An aspartate flanked by two methionines marks this site on a Knr4/Smi1-like domain-containing protein from Flavobacteriales. The site also takes in a run of three glycines, a helix with basic and oily side chains, and several acidic loop residues. The binder is an antibody Fv.

Target: MNNFILTEQVVTTLDVSNLEFEIGITLPEKYKEHILRFNGGCPDEKDCFKGKVIAHFYPIKYGKSPLEKTYDRIKDLLPNKFLNFAYDGGGNPFCFNLNDGINYGKIYYCPMDMGEVEPEFLANSFEEFMNGLTEDCDY

Starting antibody: VH: EVKLLESGGGLVQPGGSQKLSCAASGFYLFVIHMSWVRQAPGKGLEWIGEISFDGSETNYTPSLKDKFIISRDNAKNTLYLQMSKVRSEDTALYYCARLGSGGSLYWGQGTTLTVSS VL: DIVMTQAAFSNPVTLGTSASISCRSSKSLTRRRRVKSYYWYLQKPGQSPQLLIYQVSKRASGVPDRFSSSGSGTDFTLRISRVEAEDVGVYYCAQSEDFLYTFGGGTKLEIK

Computed backbone of the complex, before any changes:
Amino acid sequence: MNNFILTEQVVTTLDVSNLEFEIGITLPEKYKEHILRFNGGCPDEKDCFKGKVIAHFYPIKYGKSPLEKTYDRIKDLLPNKFLNFAYDGGGNPFCFNLNDGINYGKIYYCPMDMGEVEPEFLANSFEEFMNGLTEDCDY
Amino acid sequence: EVKLLESGGGLVQPGGSQKLSCAASGFYLFVIHMSWVRQAPGKGLEWIGEISFDGSETNYTPSLKDKFIISRDNAKNTLYLQMSKVRSEDTALYYCARLGSGGSLYWGQGTTLTVSS
Amino acid sequence: DIVMTQAAFSNPVTLGTSASISCRSSKSLTRRRRVKSYYWYLQKPGQSPQLLIYQVSKRASGVPDRFSSSGSGTDFTLRISRVEAEDVGVYYCAQSEDFLYTFGGGTKLEIK
């Protein structure tokens, strides 16, 4: 179990439901379980997945740049119903694919520093992603 | 092609103000954290500060925080460095840099600011 | 502030031999349980700095495997096997803990 530091104020199930209503998208259950324990912040120890460093998770409701605001700013640059949930040291987002169907909840790295976004598949679920975090990047 | 191009250097009088620009191309600035670094002639690298992708947070080298303001205009894909009350010690090559994965820096070519004596 | 200390010059090296460049931080770089925010940059004559190493030991894209880096706590070393003429320049160590980036003073690599 990876600990998170520098988290924002704890949120409630109502706060999570309000987020889903605001963005018009249902969030993966394991991600909702995570943000109820750790709102934003960064992984304390294991922060690497397939050579990508996870610097921070976006908080909801609280913080200077909560998910509600950042999603609104970048959603038109992302593929349809991709939702940013974390970012690397440069600000490139990690996203869920939240389209209905077999791809729902899959995780992609969406580098935005090369013009058009070309999502790179990472994991089949948030649980797989979190369980796959390591201390070392193989890159 | 990903490119950072600094401009706005040149000769400036002591006590004056100057604003440097960094034009980004090949990527969208508003999703990437950015930084400024300077290098005085014959000297090493000195980090000035960084600004978050949305401009909501800035961090500066403590000894420099009252001299510099980092800002960004994401609609113009441009990063700025505003400096005030320049002195001869501010003569340097000024680089902008983007932050990559893990916080590493990827540098532009730099623009030279010369403070006349 | 964390001060990064390097010697200003390496011993001049013969082409094809090995070189080592040391860097010491004034404070252990273990904010978490391991060092992650540690870098090496090379500035060749007349050029902008370029990333060589990140996360203590990871080579940046395009960096030859004759470059390696190791270290922990306060002591860090960049090693260059089979030094080539193109390796001439100033090598900077750097750290980025606690939202502050600091560079070492740079070590100039010279070829005999």

Antibody residues carry a VH or VL label and are numbered sequentially along each chain; unlabeled residues belong to the target. Every structure here is computed, and every outcome is a prediction based on the modelled interface, not a measurement.

At the start, VH R98 forms a salt bridge with that aspartate, D113. VH H33 and VH G100 hydrogen-bond, backbone to backbone, with G90 in the glycine run. VH D54 pairs with R73 on the helix, and VL R34 and VL K36 pair with D47. This antibody is the current lead until a mutant beats it.

## Mutant 1: VH S56D + VH S101D

VH S56D + VH S101D is predicted to strengthen binding and becomes the current lead. VH S56 rests against K64 and hydrogen-bonds to S65, whereas its replacement forms a salt bridge with K69. VH S101 only skims the target, and an aspartate there sits near the like-charged D88.

Elsewhere, VH R98 gains a hydrogen bond to the D113 backbone and VH G100 loses its bond to G90. The new attractions may outweigh these costs, but the two swaps can't be judged separately.

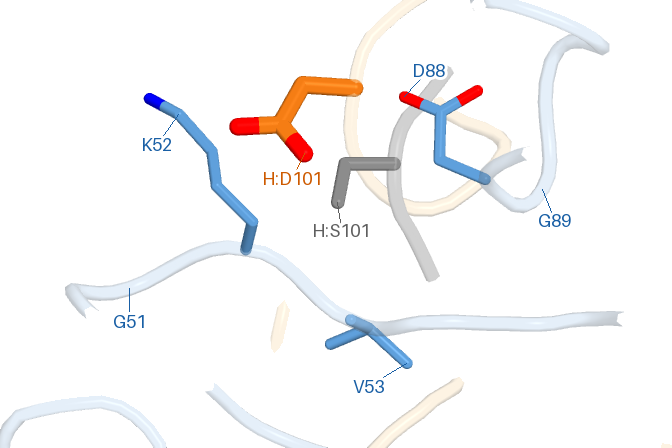
VH S101D, with the old side chain in gray, the new one in orange, and target residues including K52, D88 and G89 in blue. Dashes in these pictures mark polar contacts in a single prediction; a bond that most other predictions lack is treated as absent in the text.

## Mutant 2: VH S52N

VH S52N comes out ahead in the prediction and is kept. The serine has no lasting contact with the target, and the longer asparagine just brushes S65. VH V31 picks up I74 while VL R34 lets go of D136. These small shifts don't clearly explain the gain.

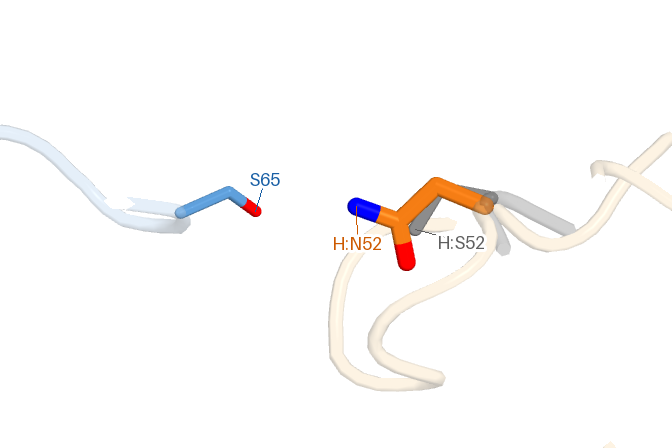
VH S52N with target residue S65.

## Mutant 3: VH Y28H + VL S57P

With VH Y28H + VL S57P, predicted binding is stronger, so both swaps carry forward. Either ring at VH 28 lies against L77. At VL 57, serine grazes D138, and proline grazes Y139 as well. VL R32 and VL Q55 actually lose hydrogen bonds to the target backbone, so the contacts leave the improvement unexplained.

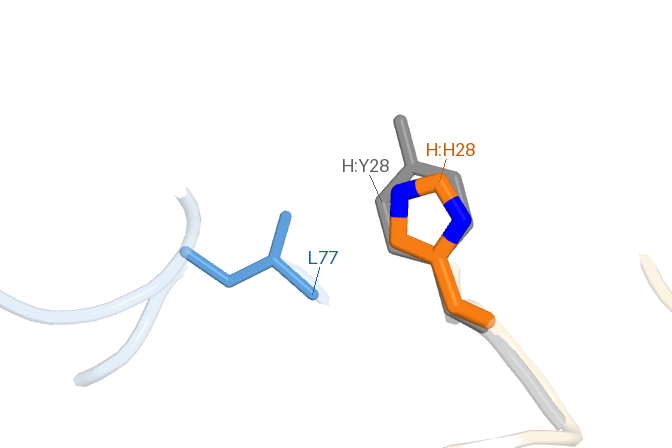
VH Y28H with target residue L77.

## Mutant 4: VH F30L + VH H33F

The predicted effect of VH F30L + VH H33F is negative, and the current lead stands. VH F30 leans on R73 and L77 in the helix, but the smaller leucine scarcely reaches R73. Phenylalanine at VH 33 keeps the histidine's contacts with G90 and G91 and adds Y87. The lost helix packing may be the cost, along with a broken salt bridge between VH D101 and K52.

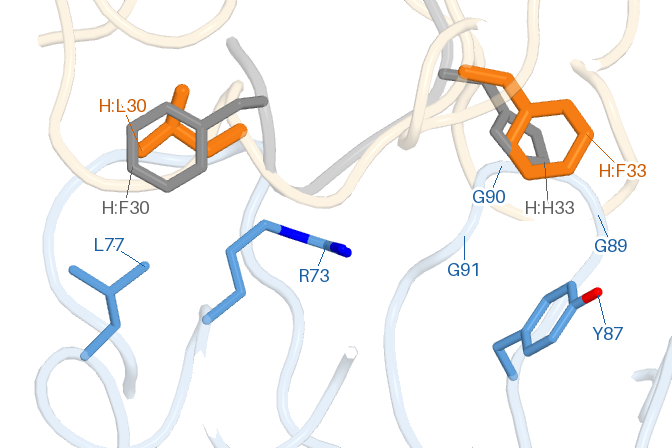
VH F30L + VH H33F with target residues R73, L77, Y87 and G89 to G91.

## Mutant 5: VH I32L + VH L99V

VH I32L + VH L99V is predicted to weaken binding and is dropped. VH I32 touches both M112 and D113, while leucine, branched differently, keeps only D113. Valine at VH 99 still meets G90 but lacks the leucine's backbone hydrogen bond to N92. VH R98 also loses its bond to the D113 backbone. Gains elsewhere, including a salt bridge from VL R32 to D44, apparently don't compensate.

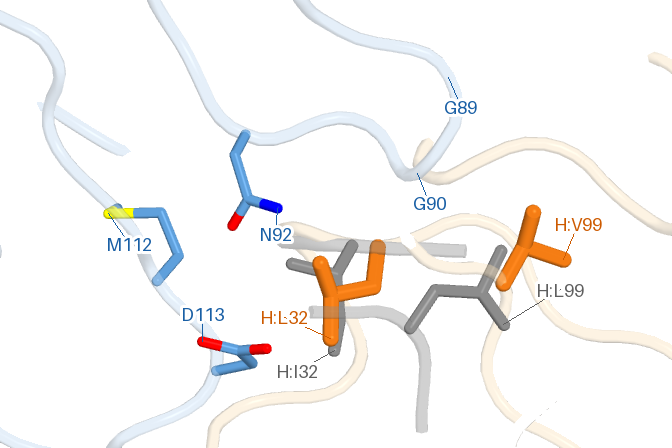
VH I32L + VH L99V with target residues G89, G90, N92, M112 and D113.

## Mutant 6: VH F27L + VH D56S

VH F27L + VH D56S comes out far behind in the prediction, and neither swap stays. The VH F27 ring sits against D113, whereas leucine makes only glancing contact with that loop. Serine at VH 56 regains its hold on K64 and S65, replacing an aspartate that by now only hovers near them and K69. Losing the flat ring, the negative charge near two lysines, or both could account for the drop.

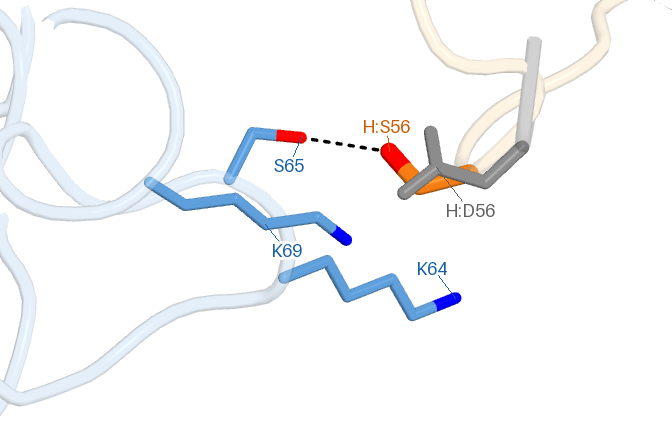
VH D56S with target residues K64, S65 and K69.

## Mutant 7: VH H33F + VH L99V

Predicted binding is weaker for VH H33F + VH L99V, leaving the current lead in place. Once more the phenylalanine adds Y87 and the valine gives up the backbone bond to N92. VH G102 also loses a backbone bond to D88. Both mutants carrying VH L99V fall behind, which casts suspicion on the valine without isolating it.

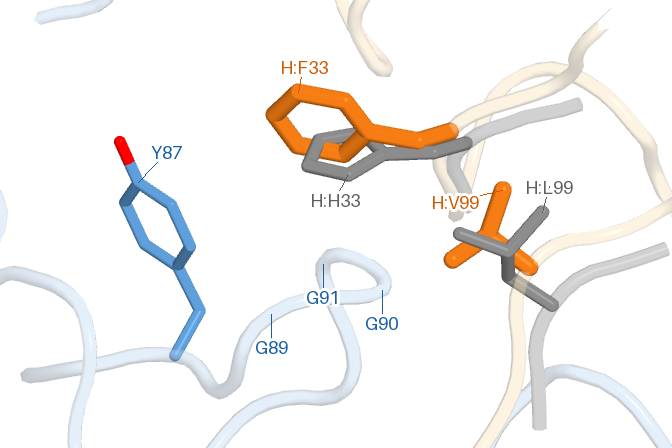
VH H33F + VH L99V with target residues Y87 and G89 to G91.

## Mutant 8: VH V31A + VH H33F

VH V31A + VH H33F has a positive predicted effect and takes over as the current lead. Alanine at VH 31 keeps the valine's contact with M112 but not with I74. VH F33 again reaches Y87 while holding G90 and G91. Meanwhile VH F27 gains M114, and VH F53 trades S65 for R73.

Glycines leave the backbone exposed, a surface that can suit a flat ring. Yet VH F33 makes the same contacts in two losing mutants, so the accompanying swap seems to matter.

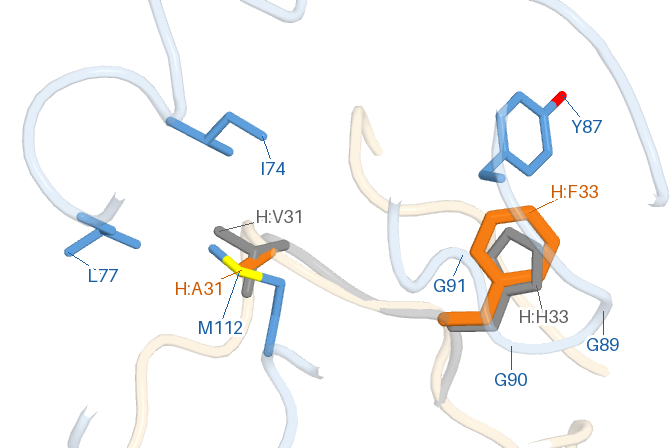
VH V31A + VH H33F with target residues including I74, Y87, G90 and M112.

## Mutant 9: VH F53P

VH F53P weakens predicted binding and is set aside. The phenylalanine spans Y58, T70, R73, Y87 and G91, linking the helix to the glycine run. Compact proline manages only a faint touch on R73. That lost packing probably outweighs the new VL contacts with E135 and Y139.

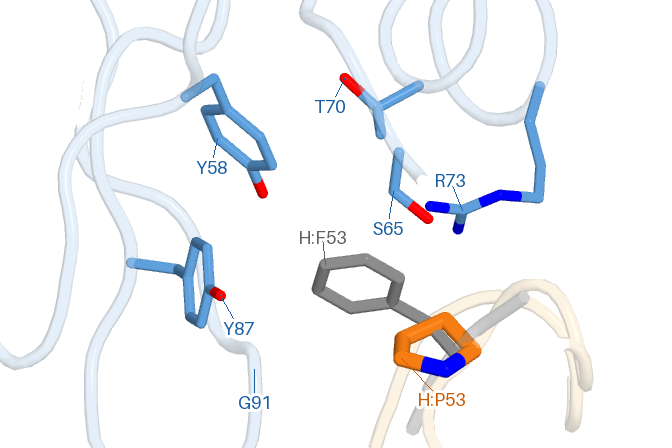
VH F53P with target residues including Y58, T70, R73, Y87 and G91.

## Mutant 10: VH F30L + VH I32L + VH F53P

VH F30L + VH I32L + VH F53P comes out ahead in the prediction, and all three swaps join the current lead. This time VH L30 preserves the phenylalanine's packing against R73, I74 and L77 and its backbone bond to R73. VH L32 likewise retains M112 and D113. VH P53 still forfeits the ring's broad contact.

The antibody also shifts on the target. VH D54 settles against R73, VH G100 bonds to G90 and VL R34 to the E135 backbone, though VH F33 stops packing against G90. Each swap has appeared in a losing mutant, so the shifted fit may be what lets them work together.

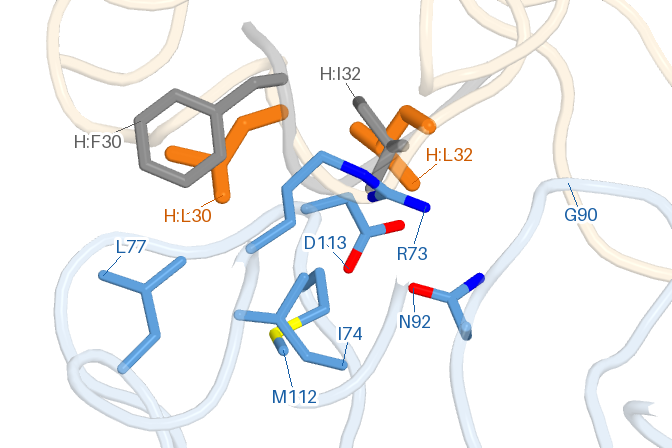
VH F30L + VH I32L with target residues including R73, I74, L77, M112 and D113.

## Mutant 11: VH R98I + VH L99G + VH G100L

Predicted binding is much weaker with VH R98I + VH L99G + VH G100L, which is discarded. Isoleucine at VH 98 loses the salt bridge to D113 and finds no stable contact. VH 99 stays marginal as glycine, and VH L100 keeps the G90 backbone bond while pressing against D113. Giving that aspartate an oily neighbor in place of a charged partner is a likely penalty, though the glycine may also loosen the loop.

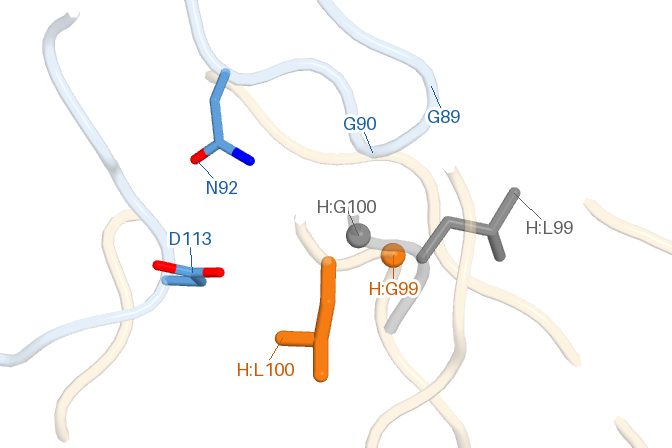
VH L99G + VH G100L with target residues G89, G90, N92 and D113.

## Mutant 12: VH G102D + VL R33K

For VH G102D + VL R33K the predicted effect is negative, so the current lead holds. VH G102 lightly touches G89, as VL R33 does E135, and neither replacement stays in contact. Added negative charge may be unwelcome around D88, but such faint contacts settle little.

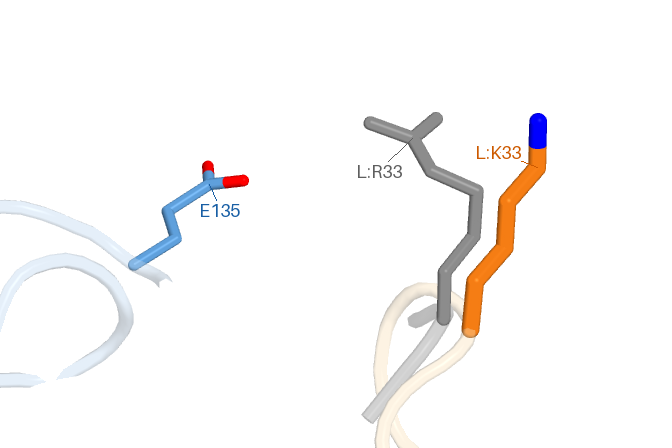
VL R33K with target residue E135.

## Mutant 13: VH L99P

VH L99P is predicted to weaken binding sharply and is not kept. Proline sits more firmly on G90 than the leucine, which now only skims G89 and G90. However, neighboring VH G100 loses its backbone bond to G90, and VH D54 no longer packs against R73. Proline restricts the backbone and may force CDR-H3 into a less suitable shape.

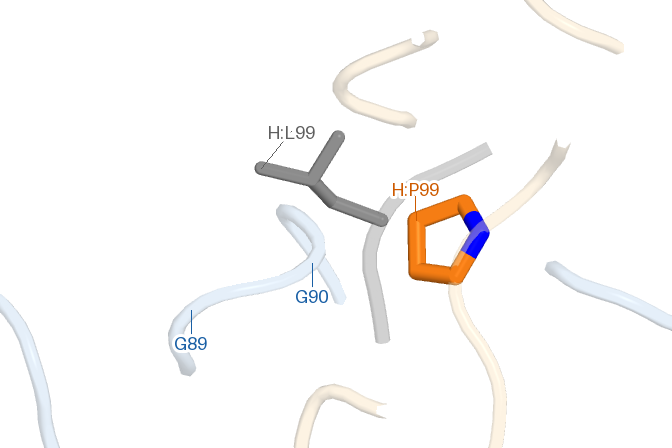
VH L99P with target residues G89 and G90.

## Mutant 14: VH P53Q + VH L99R

VH P53Q + VH L99R comes out behind in the prediction, and the current lead is unchanged. Where proline grazes R73, glutamine also reaches Y58, Y87 and G91, but only loosely. Arginine at VH 99 lies closer against G90 than leucine does. The cost may arise on the helix, where VH L30 loses its bond to R73 and its contact with I74.

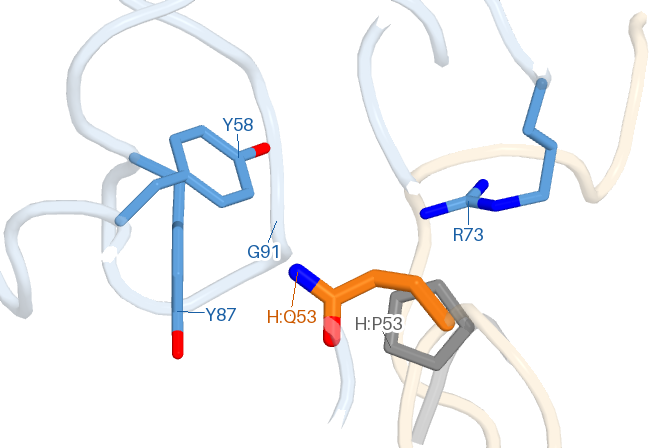
VH P53Q with target residues Y58, R73, Y87 and G91.

## What this target wants

The best design is mutant 10, with far stronger predicted binding than the start and a confidently modelled interface. It carries VH Y28H + F30L + V31A + I32L + H33F + S52N + F53P + S56D + S101D, along with VL S57P.

Final antibody: VH: EVKLLESGGGLVQPGGSQKLSCAASGFHLLALFMSWVRQAPGKGLEWIGEINPDGDETNYTPSLKDKFIISRDNAKNTLYLQMSKVRSEDTALYYCARLGDGGSLYWGQGTTLTVSS VL: DIVMTQAAFSNPVTLGTSASISCRSSKSLTRRRRVKSYYWYLQKPGQSPQLLIYQVPKRASGVPDRFSSSGSGTDFTLRISRVEAEDVGVYYCAQSEDFLYTFGGGTKLEIK

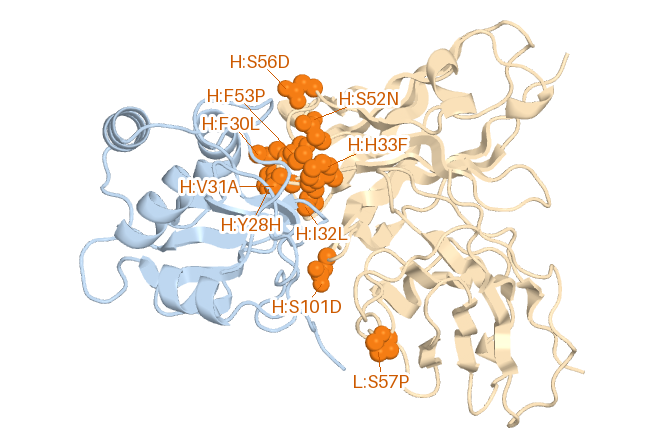
The final complex, with the target in pale blue, the antibody in pale orange, and side chains that differ from the start as orange spheres.

The predictions favor a largely hydrophobic CDR-H1: aromatic rings at VH 27 against D113 and M114 and at VH 33 against Y87 and G91, a sizable oily side chain at VH 30 on the helix, and a small VH 31 and aliphatic VH 32 on M112. They also favor complementary charges, with VH R98 on D113, aspartates at VH 54 and VH 56 facing R73 and K69, and basic VL 34 and VL 36 on D47. G90 takes backbone hydrogen bonds from VH 33 and VH 100.

The predictions argue against replacing VH L99, especially with proline; every mutant that changes it falls behind. The combinations that remove VH F27 or VH R98 also fare very poorly. VH F53P is unfavorable alone and comes out ahead only alongside leucines at VH 30 and VH 32, so those swaps are best treated as a set.